# Shaping a minibinder for ComFB, side chain by side chain

The target is the competence protein ComFB from Eubacteriales, and the starting design is an 83-residue helical minibinder.

Target sequence: MIKNYMEEVVDKVLIEVLNDYKDSCHCAMCIDDIKAMALNRLPPQYICTEKGLLYTKSNELMTQFKTDIIKEVIMAIEIVTKNPRHEHSHNIIA

Starting binder: SMSKREIIEEFIDFLNEVRERHGLEPNDEIMKEFLIGVIEDEIDSVEEIIEIFTGALEDIGASPEEFEEFNRLAEEIRKKAAQ

Predicted starting complex, target first:
Amino acid sequence: MIKNYMEEVVDKVLIEVLNDYKDSCHCAMCIDDIKAMALNRLPPQYICTEKGLLYTKSNELMTQFKTDIIKEVIMAIEIVTKNPRHEHSHNIIA
Amino acid sequence: SMSKREIIEEFIDFLNEVRERHGLEPNDEIMKEFLIGVIEDEIDSVEEIIEIFTGALEDIGASPEEFEEFNRLAEEIRKKAAQ
């Protein structure tokens, strides 16, 4: 009944943006880290509405936050790519 | 026959044409994918989808002529969905 629609938006934006970041890791762990980082920097957007208003309320959410969502997703991709949780340390000096 | 996703997309595309006529920004591809996903997850029937977009047109202030265009599209989609 109640959903945080920011999660749905981040999922869709992430898929689209990752097409431009083919060299970044796309494993489930990195994707989860990217989503978590982006979502923690975005306000949650719970929609509790009648089905007849679903388009209008969803459109208002996206219109208000689209630029911010794209920015936070891109930043999260760049941060996780540089410091992946699963990255095996490169002992370049060794 | 048409999938639920295709039906929703057809209505979003029509709504974008109406939005442009009224000086509103059309929903771009990212917006469309989000809206399709939300409606697809929450709505089970073609008639409920038609009701949603009827409401969206009312919110825009669509003209009687634009509602006639919508009703023709909705009838075409009902026929395709019934196959």

The binder's second helix lays Phe34, Leu35 and Val38 across a patch formed by the target's Tyr5, Val9, Leu54, Tyr55, Ser58 and Met62. Binder residues from the first and third helices gather around target Tyr55. Salt bridges tie binder Asp28, Glu42 and Glu48 to target Lys66, Lys3 and Lys51, respectively.

Nothing here was measured in a lab: every structure and outcome is a computed prediction. Each step mutates the best binder so far, the incumbent, and is compared with it.

## 1. D41I

Built from the starting design, the D41I variant is predicted to bind neither more nor less strongly. In the binder's second helix, Asp41 sits near the like charge of target Glu8. Isoleucine removes that pairing and packs against target Lys3 and Glu8, but the tidier chemistry brings no clear gain. Asp41 stays.

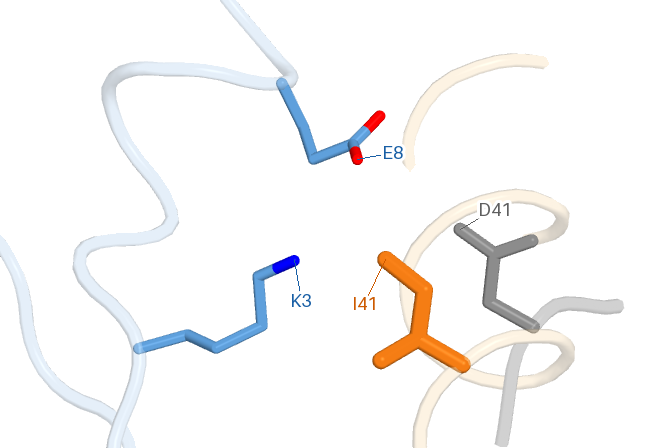
D41I beside target Lys3 and Glu8, with the old side chain in gray, the new one in orange and target residues in blue. In every panel, a dashed line is a polar contact in that particular model; the description keeps to bonds found in a majority of the models.

## 2. F34Y

With F34Y, the binder is expected to hold the target just as the incumbent does. Tyrosine keeps the ring's packing on target Val9, Ser58 and Met62 and hydrogen-bonds to the Ser58 backbone, but loses target Tyr5 and Glu8. The changes may cancel, and Phe34 remains.

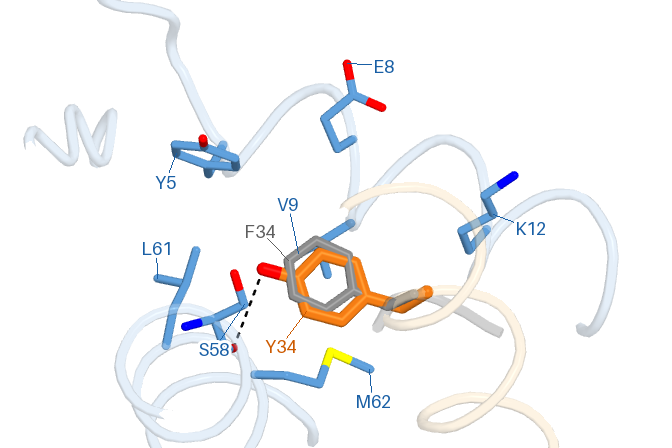
F34Y among target Tyr5, Val9, Ser58 and Met62.

## 3. F34H and E48M

Following F34H and E48M, the complex shows severely impaired predicted binding. The model cannot place this variant reliably, so its contacts are unknown. Histidine puts a more polar ring at a largely hydrophobic site, while methionine in the third helix cannot form a salt bridge with target Lys51. Either could be responsible, and neither is kept.

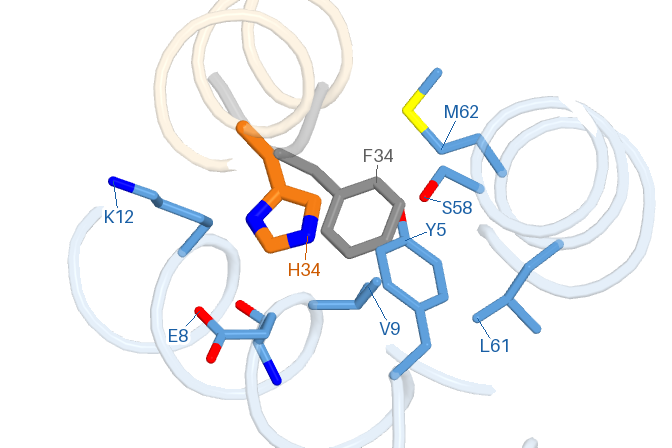
F34H with target Tyr5, Val9, Ser58 and Met62.

## 4. D28E

Introduced into this binder, D28E impairs predicted binding. Asp28, in the loop before the second helix, pairs with target Lys66. Glutamate has the same charge and a longer reach, so geometry may matter here, though there is no trustworthy pose to confirm it. Asp28 stays.

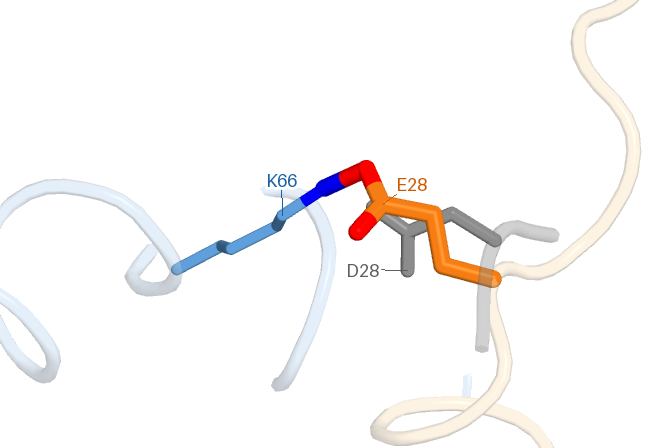
D28E near target Lys66.

## 5. I30L and I52V

When it comes to I30L and I52V, modelled binding gets better. Binder Ile30 rests on target Glu16, whereas leucine reaches target Lys12, Val13, Met62 and Lys66, a more natural setting for a greasy side chain. In the third helix, Val52 keeps isoleucine's contact with target Tyr55 and adds Lys51 and Leu54.

Binder Glu33 also gains a salt bridge to target Lys12, while binder Asp59 loses its hydrogen bond to target Thr56. Broader packing plausibly explains the gain, but the credit belongs to the pair. Both enter the incumbent.

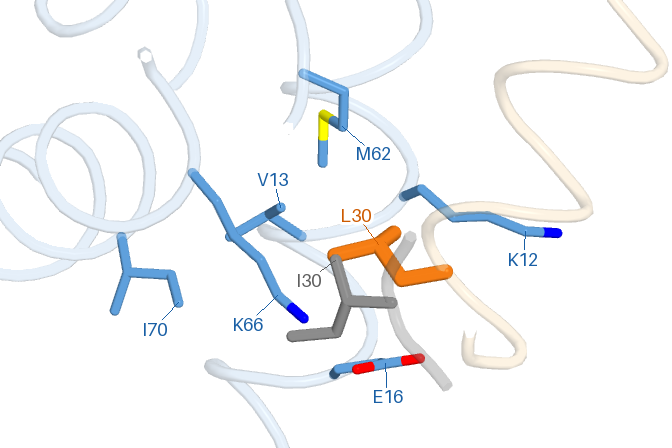
I30L with target Lys12, Val13, Glu16, Met62 and Lys66.

## 6. F34L

Against the new incumbent, F34L computes as flat for binding. Leucine keeps target Val9 and Met62, trading Tyr5, Ser58 and Leu61 for Lys12 and Val13. Binder Leu35 and Val38 pick up contact with target Met62, and the Glu33 salt bridge disappears. An aromatic ring seems dispensable when other hydrophobic side chains cover the patch. Phe34 is retained.

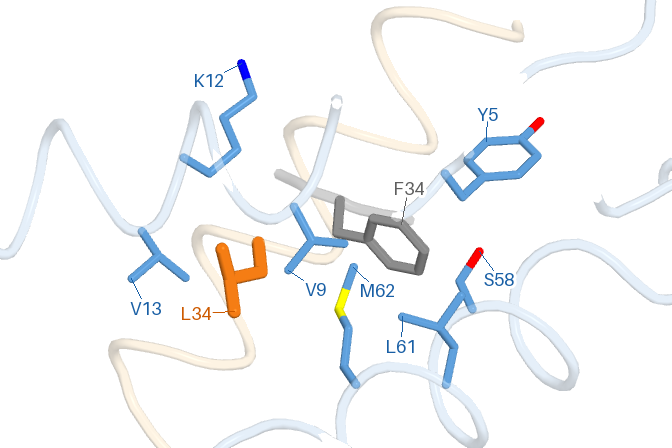
F34L amid target Tyr5, Val9, Lys12, Val13 and Met62.

## 7. F34Y

The F34Y variant, now built on Leu30 and Val52, is again predicted to be neither stronger nor weaker. Tyrosine packs on target Val9, Ser58 and Met62 but gives up Tyr5 and Leu61. The hydroxyl appears tolerated without being useful, so Phe34 stays.

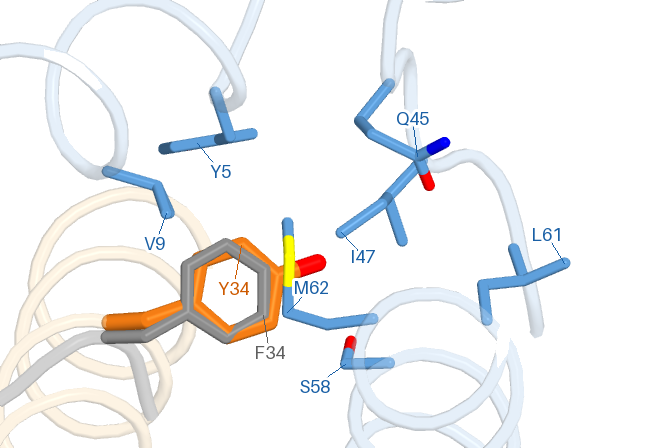
F34Y with target Tyr5, Val9, Ser58, Leu61 and Met62.

## 8. N27H

With N27H, the binder is predicted to grip the target more tightly. The binder's loop residue Asn27 hydrogen-bonds to target Tyr55 and Asn59. Histidine keeps only the Tyr55 bond but also packs against that tyrosine, and this combination of a ring and a polar atom probably helps.

Elsewhere, binder Met31 meets target Asn59 and binder Asp59 regains its bond to target Thr56, although the Glu33 salt bridge is lost. His27 is carried forward.

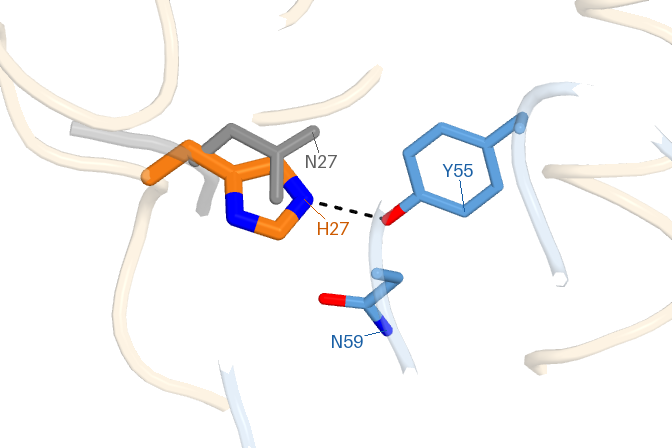
N27H beside target Tyr55 and Asn59.

## 9. R19N and V52L

Following R19N and V52L, the complex shows weaker predicted binding. Arg19, in the binder's first helix, only grazes target Tyr55, and the shorter asparagine makes no lasting contact. Binder Leu52 touches target Gly52 and Leu54 as well as Tyr55, yet binder His27 stops packing on Tyr55 and binder Met31 leaves target Asn59. The larger leucine may unsettle the fit, though R19N could also contribute. Both are dropped.

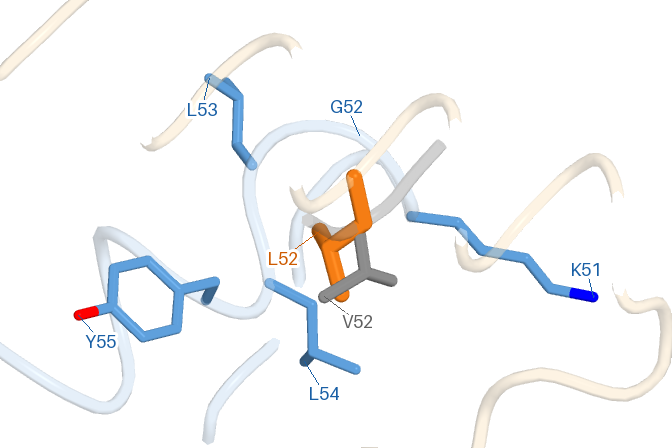
V52L with target Lys51, Gly52, Leu54 and Tyr55.

## 10. H27F

Introduced into the incumbent, H27F sharply impairs predicted binding, and no dependable pose emerges. Phenylalanine offers a ring but cannot hydrogen-bond to target Tyr55, as both asparagine and histidine do. That suggests the position needs a polar group, though extra bulk may also hurt. His27 stays.

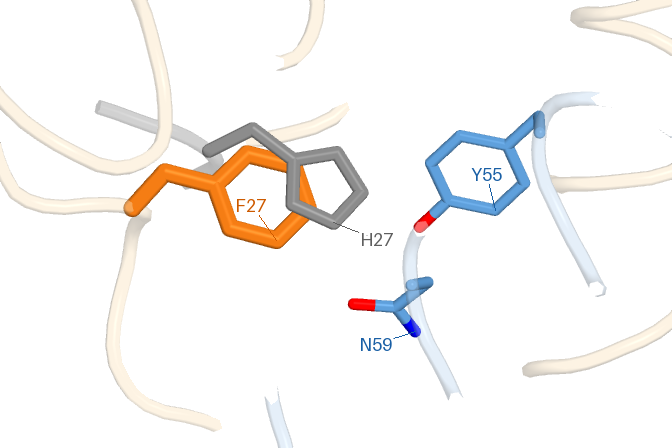
H27F near target Tyr55 and Asn59.

## 11. G37S

As for G37S, modelled binding stays where it was. Gly37, in the binder's second helix, has no steady partner, and serine adds a hydrogen bond to target Glu8. Such a bond may do little more than replace one to water. The incumbent keeps Gly37.

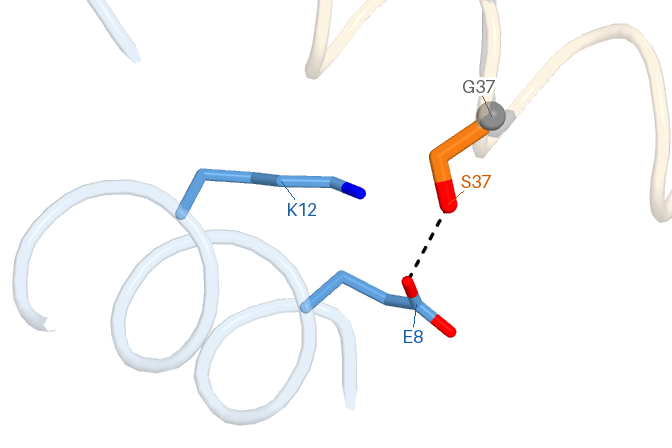
G37S beside target Glu8 and Lys12.

## 12. L30E and E48D

Computed against the incumbent, L30E with E48D is strongly negative for binding. Binder Glu30 gives up leucine's packing and lands near the like charge of target Glu16. It pairs with target Lys66, but binder Asp28 loses its own bridge to that lysine. Binder Asp48 still touches target Lys51, without glutamate's salt bridge. Putting charge into a hydrophobic contact looks the likelier culprit, although the mutations are not separated. Neither is kept.

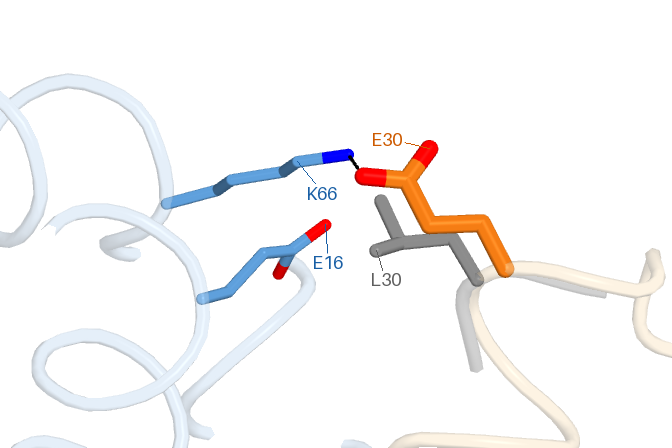
L30E with target Glu16 and Lys66, the old binder overlaid on the new pose.

## 13. D41I and A56G

The variant carrying D41I and A56G is predicted to be the stronger binder. Ile41 exchanges a salt bridge to target Lys3 and an unfavorable pairing with target Glu8 for packing on both. In the third helix, glycine gives up most of Ala56's contact with target Tyr55. Meanwhile, binder Arg19 gains a hydrogen bond to that tyrosine and binder Val52 packs on target Leu54.

D41I alone made no clear difference in the starting design, so the gain may depend on A56G, on the mutations adopted since, or on both. The pair joins the incumbent.

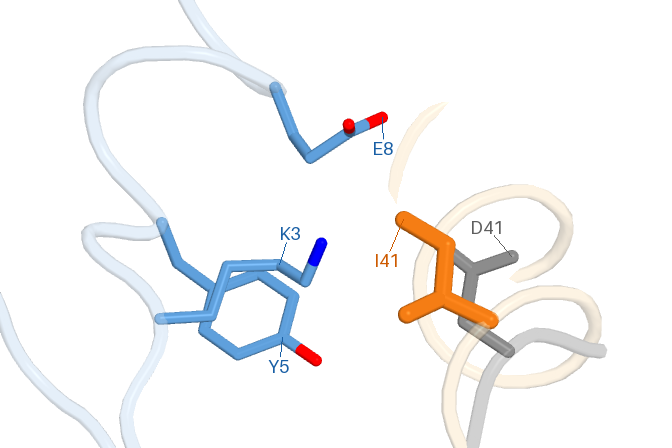
D41I with target Lys3, Tyr5 and Glu8.

## 14. R19Q, E33M, E42K and E51Q

With R19Q, E33M, E42K and E51Q, the binder is expected to hold the target far more loosely. Binder Gln19 preserves the bond to target Tyr55, and binder Met33 still packs on target Lys12. Binder Gln51 only brushes target Lys51, where glutamate packed.

At the end of the second helix, Lys42 keeps its packing on target Tyr5 and Leu54 but swaps hydrogen bonds with Tyr5 and Lys51 for one to the target's Ile47 backbone. Removing these acids, and reversing a charge, may be costly on a lysine-lined surface, but no single mutation can be blamed. All are discarded.

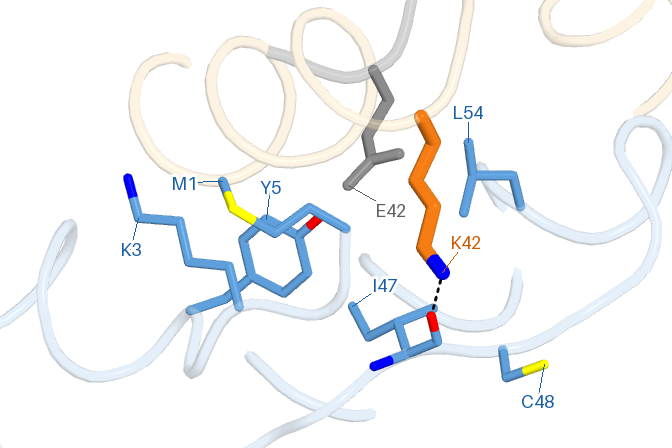
E42K with target Lys3, Tyr5, Ile47 and Leu54.

## 15. H22N, G37S, E48D and P64G

Following H22N, G37S, E48D and P64G, the complex shows improved predicted binding. Binder Glu48 has only a glancing contact with target Lys51 in the incumbent, whereas Asp48 packs on it and forms a salt bridge. Binder Val52 gains contact with the same lysine. Ser37 merely skims target Glu8 and Lys12, and positions 22 and 64, in the binder's first and fourth helices, make no steady contact before or after.

The closer hold on target Lys51 is a plausible reason, but it is not isolated, and Asp48 formed no such bridge in step 12. All four are adopted.

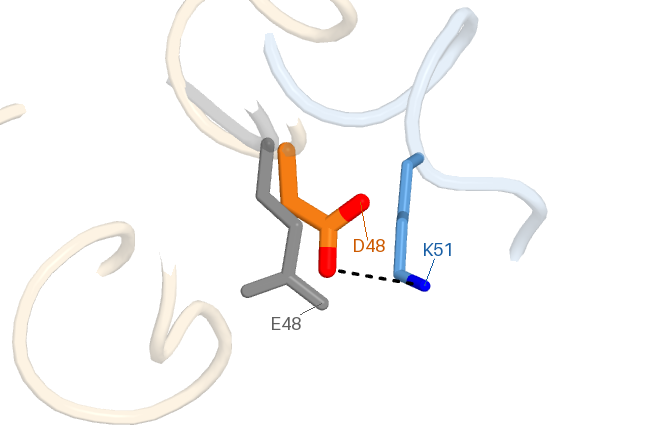
E48D beside target Lys51.

## 16. I41D, I43V, S45D and D59N

When it comes to I41D, I43V, S45D and D59N, modelled binding gets worse. Binder Asp41 recovers its bridge to target Lys3, but loses packing and again faces target Glu8. In the following loop, the shorter Val43 no longer reaches target Leu54, while position 45 stays out of contact. Binder Asn59 still touches target Thr56 but loses the hydrogen bond to it and the contact with target Tyr55. These losses may add up, and the incumbent stands.

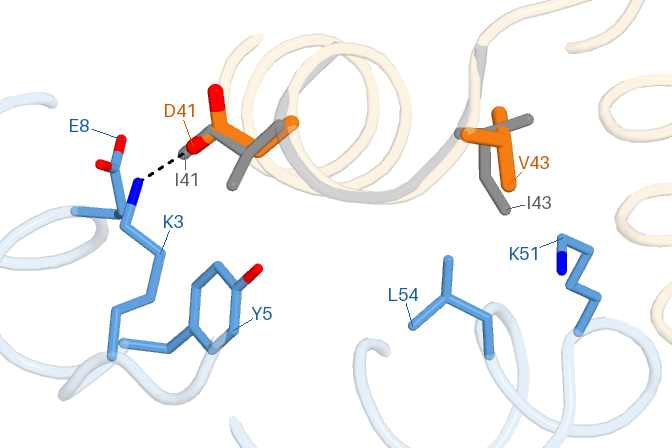
I41D and I43V with target Lys3, Tyr5, Glu8, Lys51 and Leu54.

## What ComFB wants from a binder

The best design overall comes from step 15 and carries H22N, N27H, I30L, G37S, D41I, E48D, I52V, A56G and P64G. It is predicted to bind far better than the starting design, with a confidently modelled interface.

Final binder: SMSKREIIEEFIDFLNEVRERNGLEPHDELMKEFLISVIEIEIDSVEDIIEVFTGGLEDIGASGEEFEEFNRLAEEIRKKAAQ

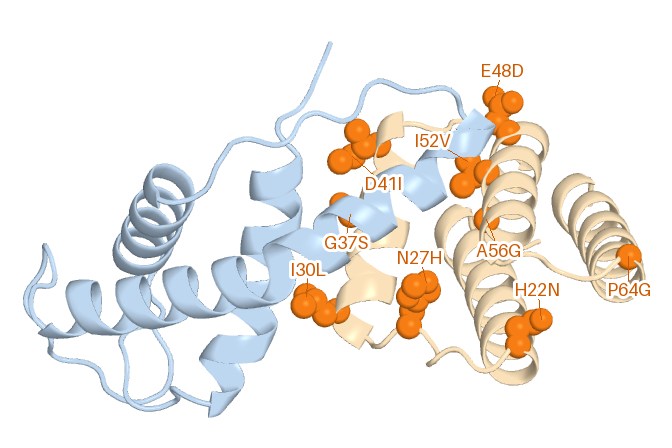
The final complex, with the target in pale blue, the binder in pale orange and side chains that differ from the start as orange spheres.

The predictions favor a hydrophobic second helix. Binder Leu30, Met31, Phe34, Val38 and Ile41 cover the target from Tyr5 and Val9 across to Val13 and Met62, with tyrosine or leucine also tolerated at binder position 34. Binder Ile43 and Val52 extend the packing to target Lys51 and Leu54.

Target Tyr55 appears to want both packing and hydrogen bonds, supplied by binder Leu15, Leu35, Arg19 and especially His27. At the edges, the favored design pairs binder Asp28 with target Lys66 and Asp48 with target Lys51, while binder Glu42 and Asp59 hydrogen-bond to target Tyr5 and Thr56.

The clearest things to avoid are phenylalanine at binder position 27 and glutamate at 28. Evidence from combined mutations also cautions against an acid at 30, histidine at 34, leucine at 52 and stripping away the acids that border the target's lysines.